The target is the IST1-like protein from Salix viminalis.

Target sequence: MGFWKIWNGGGCNSKTAAKMAVARIKLLRNKREAVMRQMRRDIALLLRSGQDATARIRVEHVIREQNVFAANEFIELFCELVVSRLSIIAKRRECPADLKEGIASLIFASPRCSEIPELVALRKIFEKKYGKDFVSAATDLRPNSGVNRLLIDKLSVRPPSGEVKLKVMKEIANIDNYIRLFS

Starting minibinder: MAIEFSEEEVQKYRERFSDLSEILGLTERDLETIIEALKEFDSKEEAEDFVKFFVESLRAEAQ

The two are predicted to dock like this:
């Protein structure tokens, strides 16, 4: 049974979807921290063996995981905002101005964060409430969509710069040397 | 407003997630994360609904 059948048959409201998203993000964070720790260890080994070119290729993946980690923190914050303001959201026909950033950001994140399927449910709920144009403005980053700029950056598909790669490689090497000297 | 769960209720939820821990690599930290999330719902009925949807979602992803 696919996730879509569960959501379509379940009658999930925005509070439940947002709280499920928060719970999922916390689980993903636990797992991502462990994965990033192992990736850094693997890169440290490459650097010790003089395989700098291979390490440079692999470090791009670490940077992308760091960006996802940061994006998920924003998404969690915006989900919590929606939960805290459900009464205001329910009362008003139009999206409240002070909630536009949070709501638009969750909609923007929905097609970009496949690990958080609850965001699809939230997007559908907001589409029903505010209309398709409101949703497309956020997903497509039209002018004045309201989407958080830092979230846009963290979910960007642009490859990291060589300077960023070198910085992260140096951090990994420095931490590895510290651990080896003092463990 | 956090709702309270008895130790028996917490253990019941832990058992419902136990079959997924091997498939998804859920740690003790993960289970505590889920249990704390349950306390943030307005009622135990809503928390139970969350558990039903969340377990099914995790099961579907494990397929």
């Amino acid at each position: 049974m696919g996730f879509w059948k569960i959501w379509n048959g379940g009658g999930c409201n925005s509070k439940t979807a947002a709280k499920m998203a928060v719970a999922r993000i916390k689980l993903l964070r636990n797992k991502r921290e462990a994965v990033m720790r192992q990736m850094r260890r693997d890169i440290a080994l490459l650097l010790r063996s003089g395989q700098d070119a291979t390490a440079r290729i692999r470090v791009e993946h670490v940077i992308r995981e760091q960006n996802v980690f940061a994006a998920n923190e924003f998404i969690e914050l915006f989900c919590e905002l929606v939960v805290s303001r459900l009464s205001i959201i329910a009362k008003r026909r139009e999206c409240p101005a002070d909630l536009k950033e949070g709501i638009a950001s969750l909609i923007f994140a929905s097609p970009r964060c496949s690990e958080i399927p609850e965001l699809v449910a939230l997007r559908k709920i907001f589409e029903k409430k505010y209309g398709k144009d409101f949703v497309s403005a956020a997903t497509d980053l039209r002018p004045n969509s309201g989407v958080n700029r830092l979230l846009i950056d963290k979910l960007s598909v642009r490859p990291p710069s060589g300077e960023v790669k070198l910085k992260v490689m140096k951090e990994i090497a420095n931490i590895d040397n510290y651990i080896r000297l003092f463990s | 407003m956090a709702i309270e769960f008895s130790e028996e209720e917490v253990q019941k939820y832990r058992e419902r997630f136990s079959d997924l821990s091997e498939i998804l690599g859920l740690t003790e930290r993960d289970l505590e994360t889920i249990i704390e999330a349950l306390k943030e719902f307005d009622s135990k009925e809503e928390a139970e609904d969350f558990v039903k949807f969340f377990v099914e979602s995790l099961r579907a992803e494990a397929q």

Every structure and every change in binding described here is a computed prediction, not a measurement.

## Mutant 1: F53->W

Q: F53, in the binder's third helix, rests against target I6 and M20. Is there any predicted binding penalty from F53->W?

A: Yes, a large one. The mutant cannot be placed on the target with confidence, so its contacts are unknown. Tryptophan's larger ring may not fit here.

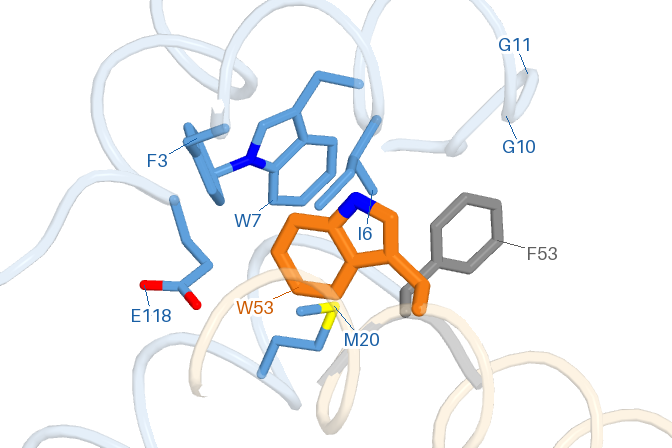
F53->W near target I6, W7 and M20, with the old side chain gray, the new one orange and target residues blue. Each close-up shows one of several predicted models, with close polar atoms joined by dashes; only those that persist from model to model count as bonds in the text.

## Mutant 2: E40->Q and F41->L

Q: Binder E40, in helix 2, makes a backbone hydrogen bond with target K19, and F41, in the following loop, leans on that lysine. Would E40->Q with F41->L make predicted binding worse or better?

A: Worse. The new residues keep those contacts, and binder E46 gains a hydrogen bond to target T16, so the contacts do not explain the drop. Losing a negative charge or an aromatic ring beside the lysine could each be responsible.

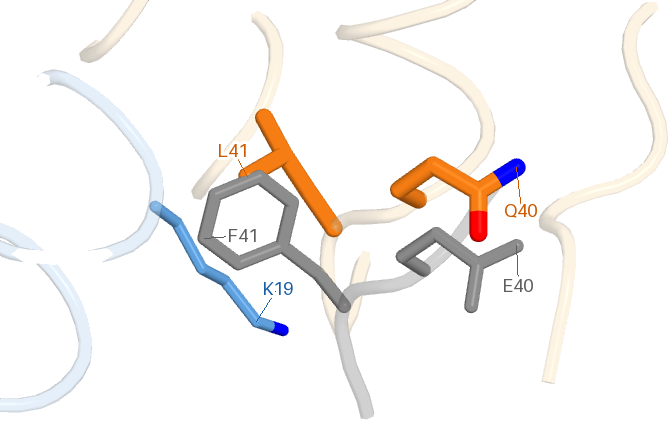
E40->Q and F41->L beside target K19.

## Mutant 3: D30->Y

Q: Binder D30, in helix 2, touches target L27 and hydrogen-bonds to target N30. How does D30->Y change modelled binding?

A: It erodes it severely. No reliable bound arrangement emerges. A bulky ring is probably a poor substitute for a short, polar hydrogen-bond acceptor.

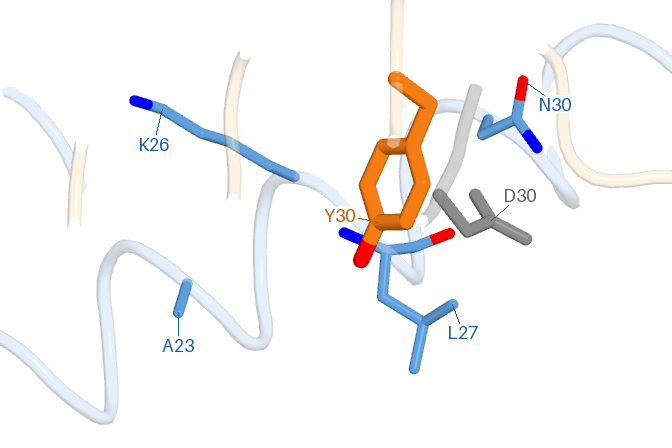
D30->Y with target K26, L27 and N30.

## Mutant 4: A37->I and K52->R

Q: Binder A37, in helix 2, touches target A23, while K52, in helix 3, has no lasting contact with the target. Are A37->I and K52->R tolerated without loss of predicted affinity?

A: Yes, and predicted affinity even improves greatly. Both swaps carry forward. I37 reaches target K26 as well as A23, while R52 stays out of contact. Binder E40 trades its backbone hydrogen bond for a salt bridge with target K19, and binder F50 and F53 pick up target K19 and W7, respectively. Isoleucine plausibly fills space that alanine leaves empty, though neither swap is tested alone.

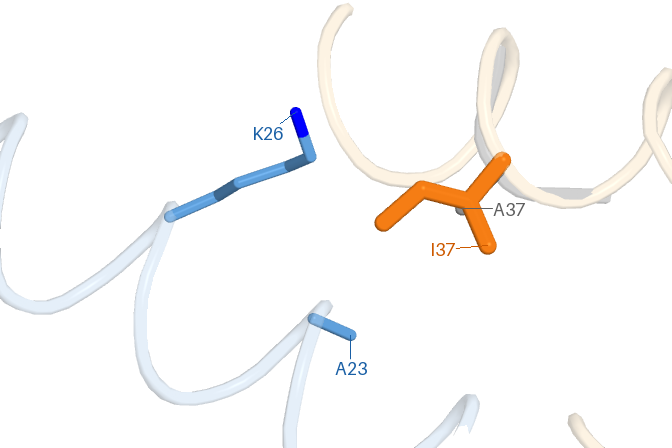
A37->I with target A23 and K26.

## Mutant 5: F53->K

Q: Binder F53 now nestles among target W7, G11, C12 and M20. Following F53->K, how does predicted binding compare with the best design so far?

A: It is far weaker. K53 finds no stable partner, the binder shifts, and its R29 loses hold of target N30 and E33. With tryptophan also disfavored, this largely nonpolar patch seems to need a hydrophobic group of about phenylalanine's size.

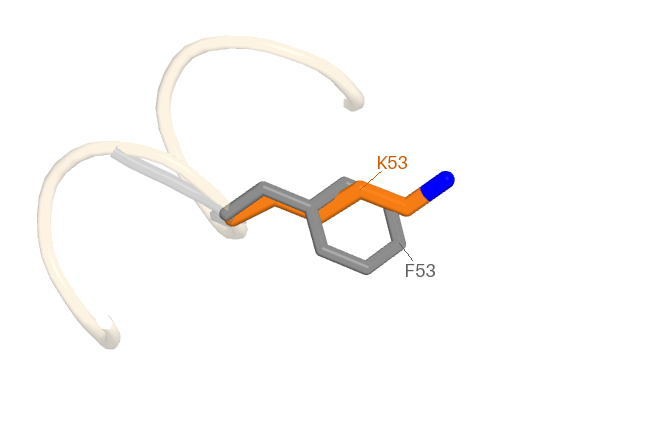
F53->K, with no target residue near enough to be drawn.

## Mutant 6: E61->A

Q: Binder E61, late in helix 3, forms a salt bridge with target R24. Does E61->A damage the modelled interface?

A: Yes, binding likely suffers badly. A61 makes no lasting contact, and the bridge from binder E40 to target K19 also goes, along with some packing by binder F50 and F53. The charge pair with R24 may hold this end of the helix in place.

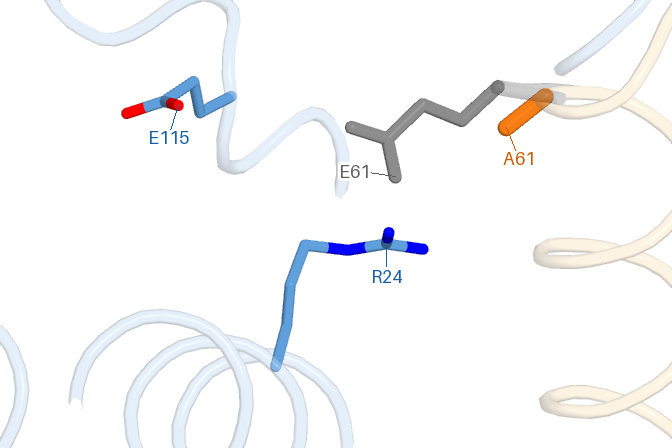
E61->A with target R24 and E115.

## Mutant 7: D30->V

Q: Binder D30 still lies against target L27 and hydrogen-bonds to target N30. Does D30->V carry a predicted binding penalty?

A: Yes, a heavy one. As with tyrosine, the binder's position becomes uncertain. Valine is small, so bulk alone cannot explain both results. Aspartate's charge or its particular hydrogen bond probably matters.

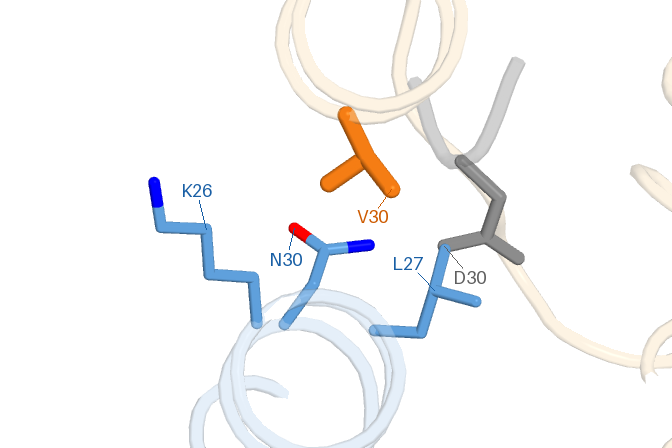
D30->V with target K26, L27 and N30.

## Mutant 8: A60->N

Q: Binder A60, in helix 3, touches target F3. Hypothetically, would A60->N make this binder worse or better at binding?

A: Better, by prediction, and this mutant becomes the best design so far. N60 lies against target W7 instead. Its longer side chain may reach the ring more easily, although no new hydrogen bond accounts for the gain.

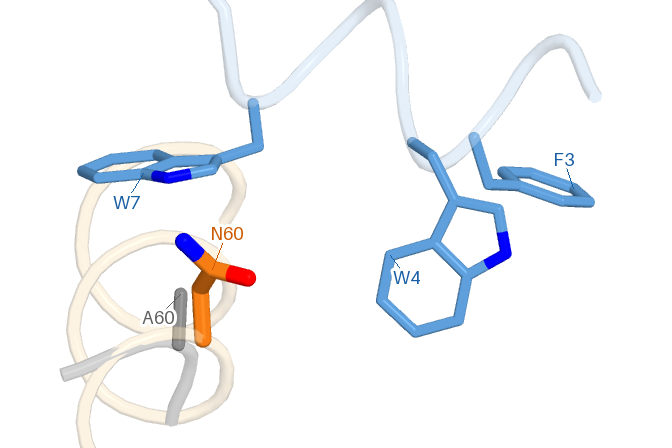
A60->N near target F3, W4 and W7.

## Mutant 9: S57->Y

Q: Binder S57, in helix 3, touches target W7 and E118 and hydrogen-bonds to target R24 and E118. Briefly, what does S57->Y do to computed binding?

A: It erodes it sharply. Y57 bonds to and leans on R24 but loses W7 and E118. The bridge from binder E40 to target K19 breaks, and binder R29 comes close to the like-charged target R37. The ring may be too large for serine's niche.

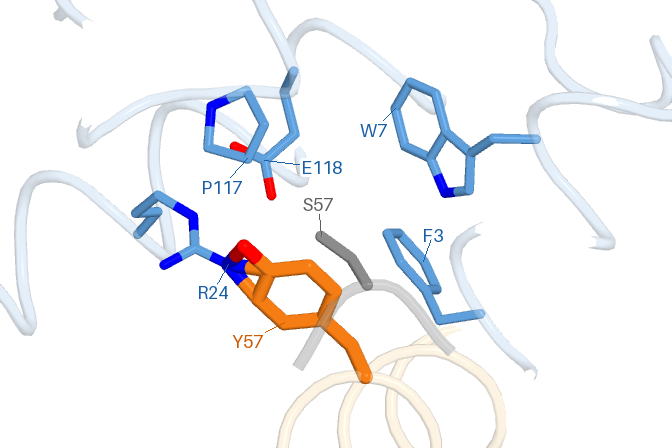
S57->Y among target W7, R24 and E118.

## Mutant 10: E7->P and S57->Y

Q: Binder E7, in helix 1, makes no regular target contact, while S57 sits among target W7, R24 and E118. Can the binder take E7->P and S57->Y without losing predicted affinity?

A: No, the predicted loss is large. The binder moves, and Y57 rests on target M20 and E118 without serine's hydrogen bonds. P7 stays out of contact. Tyrosine alone already brings a large drop, so proline's effect is unclear.

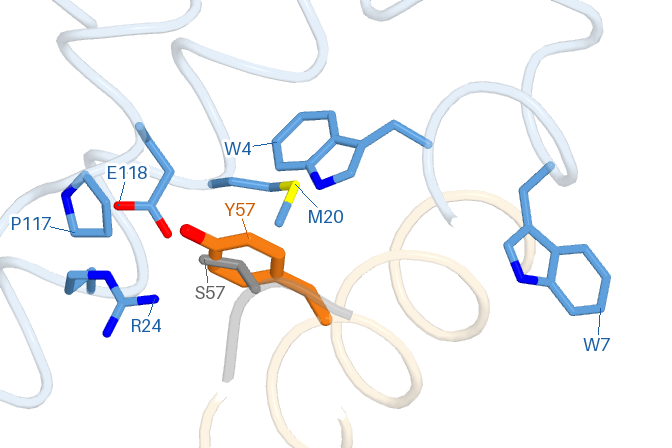
S57->Y near target M20, R24 and E118.

## Mutant 11: S57->W

Q: The hydroxyl of binder S57 bonds to target R24 and E118. After S57->W, how does modelled binding compare with the best design so far?

A: It is much weaker. W57 leans on R24 without hydrogen bonding and the binder is displaced, breaking the salt bridges from its E40 and E46 to target K19 and K15. Crowding again seems the likely cause.

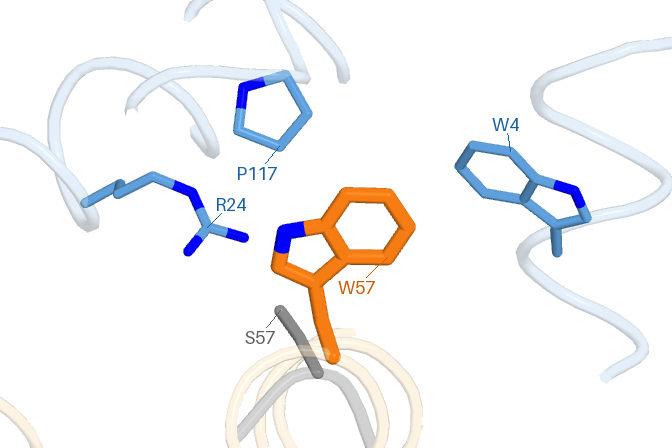
S57->W near target W4, R24 and P117.

## Mutant 12: T33->I

Q: Binder T33, in helix 2, touches target K26 and L27 and hydrogen-bonds to target N30. Can you tell whether T33->I harms the predicted interface?

A: Binding likely holds at about the same level, and the swap is not kept. I33 retains only the contact with K26, suggesting that threonine's hydrogen bond contributes little.

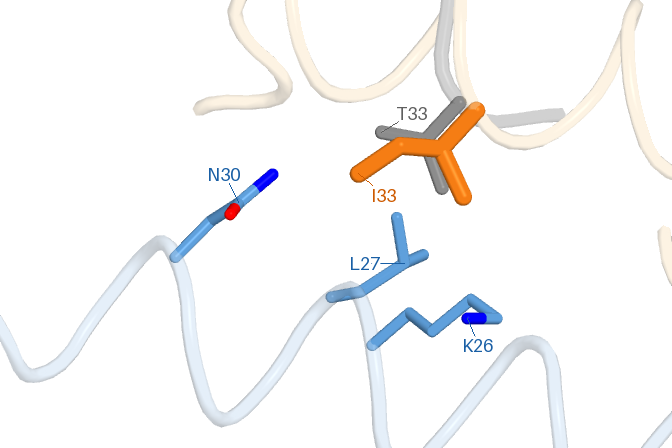
T33->I with target K26, L27 and N30.

## Mutant 13: I3->L and L38->A

Q: Neither binder I3, in the opening loop, nor L38, in helix 2, stays in touch with the target. Any predicted binding penalty from I3->L with L38->A?

A: None; the prediction is a bonus, and both swaps join the best design so far. Neither new residue contacts the target, but binder I37 gains target V22 and binder F41 gains target T16. Helix 2 may settle differently, though this effect is indirect and cannot be assigned to either swap.

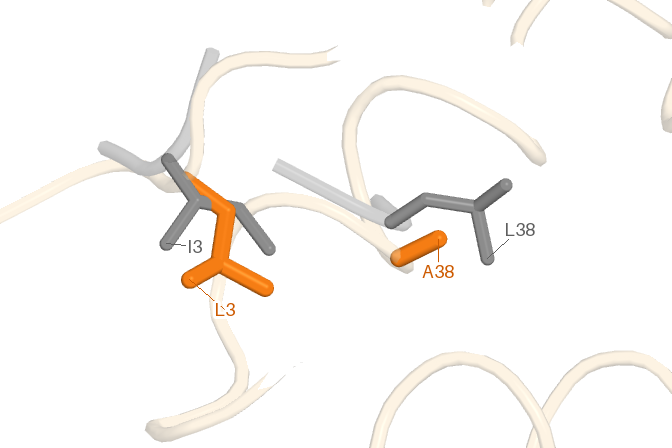
I3->L and L38->A, with no target residue near enough to be drawn.

## Mutant 14: S57->Y and N60->A

Q: Binder S57 touches target W7 and bonds to R24 and E118, while binder N60 only grazes target K5 and W7. Would S57->Y with N60->A worsen or improve predicted binding?

A: It would worsen it greatly. Y57 lies against target W7, M20 and E118, keeping the bond to E118 but not to R24, and A60 loses touch. Binder I34 lets go of target L27, and I37 of target K19 and V22. The ring may unseat helix 2 from a distance.

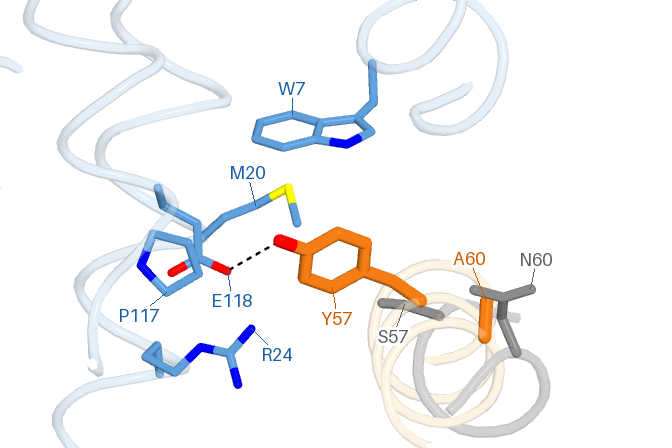
S57->Y and N60->A near target W7, M20, R24 and E118.

## Mutant 15: S57->Y

Q: Binder S57 again starts beside target W7, bonded to R24 and E118. How does S57->Y, with N60 left in place, change predicted binding?

A: It plainly erodes it. Y57 makes the same contacts as in mutant 14, the binder shifts, and its I34 and I37 lose the same packing. Tyrosine alone therefore seems enough to disturb helix 2. The milder drop suggests that N60 helps despite its light touch.

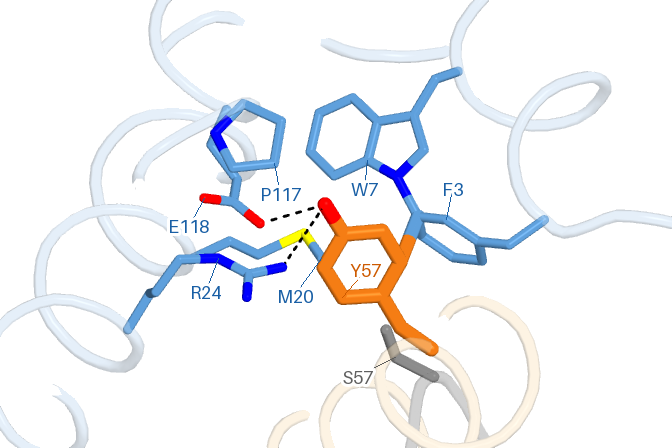
S57->Y with target W7, M20, R24 and E118.

## Mutant 16: T33->I

Q: Binder T33 now touches target K26 and L27 without a hydrogen bond. Is T33->I tolerated without loss of computed affinity?

A: Yes, computed affinity is about unchanged, and T33 stays. I33 touches only K26, and binder R29 loses target N30 and E33. Either branched side chain seems adequate, and R29's contacts may be dispensable here.

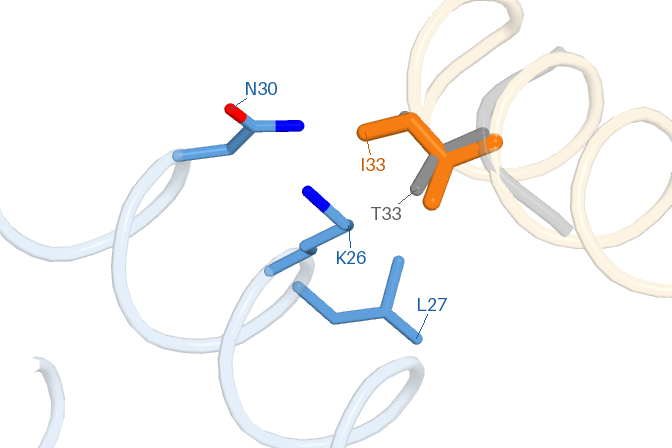
T33->I beside target K26, L27 and N30.

## Mutant 17: E56->A and S57->Y

Q: Binder E56, in helix 3, has no lasting target contact, whereas S57 engages target W7, R24 and E118. Following E56->A and S57->Y, how does predicted binding compare with the best design so far?

A: It is far weaker. Y57 touches target W4 and M20 and bonds to E118, but loses R24. Binder I37 and E40 release target K19. The drop exceeds that for tyrosine alone, so E56->A may add a cost, although A56 makes no contact that would explain it.

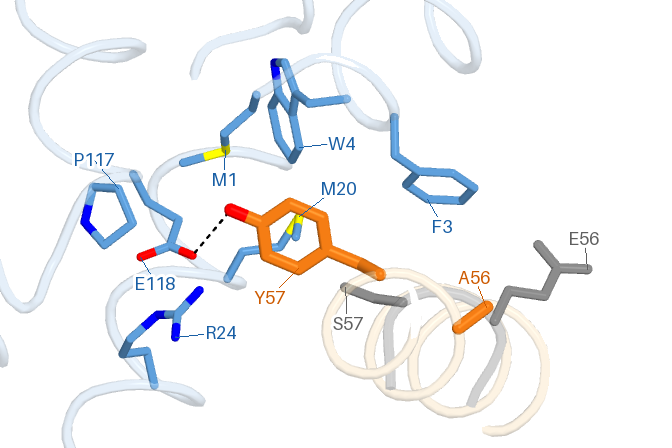
E56->A and S57->Y near target W4, M20, R24 and E118.

## Mutant 18: F54->I

Q: Binder F54, in helix 3, spreads across target M20, A23, R24 and L27. Would F54->I damage the modelled interface?

A: Yes, binding likely suffers greatly. I54 reaches only L27, and binder I37 and E40 lose target K19. Isoleucine is hydrophobic but probably cannot cover this surface as a flat ring does.

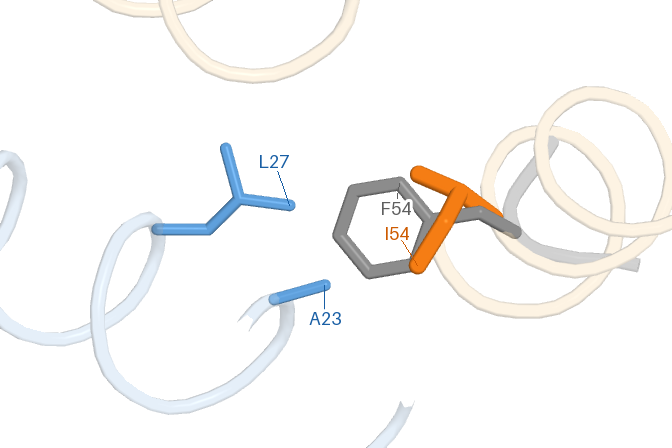
F54->I with target A23 and L27.

## The final design

The best design overall is mutant 13, carrying I3->L, A37->I, L38->A, K52->R and A60->N. It is predicted to bind far better than the starting design, with a confidently modelled interface.

Final sequence: MALEFSEEEVQKYRERFSDLSEILGLTERDLETIIEIAKEFDSKEEAEDFVRFFVESLRNEAQ

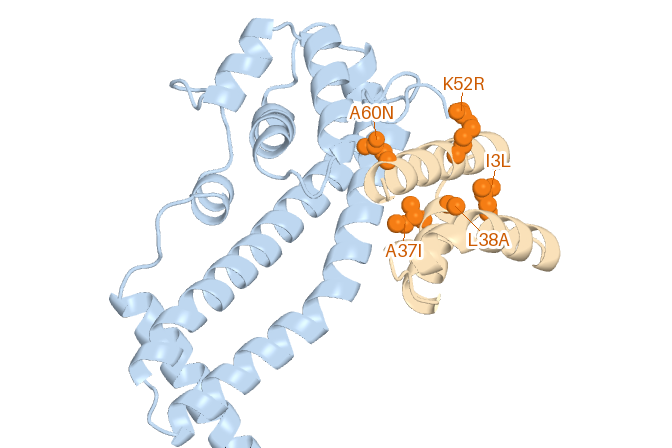
The final complex, with the target pale blue, the binder pale orange and side chains that differ from the start as orange spheres.

## What this target wants

The predictions favor a hydrophobic center laid along the target helix from K19 to L27. Binder F50, F53 and F54 gather around target M20, with I34 and I37 alongside. Keep phenylalanine at 53 and 54. Isoleucine at 37, asparagine at 60 and the L3 and A38 pair all accompany predicted gains, but only N60 is tested alone.

Around that center, the models favor acidic binder residues: E61 for target R24, E40 for K19, D42 and E46 for K15, and D30 for hydrogen bonding to N30. Single swaps support E61 and D30 most directly. Binder position 57 appears to need a small polar side chain bridging target R24 and E118, while position 33 accepts threonine or isoleucine.

For predicted binding, avoid large rings at 57, tryptophan or lysine at 53, isoleucine at 54, loss of the acid at 30 or 61, and the combination of Q40 with L41.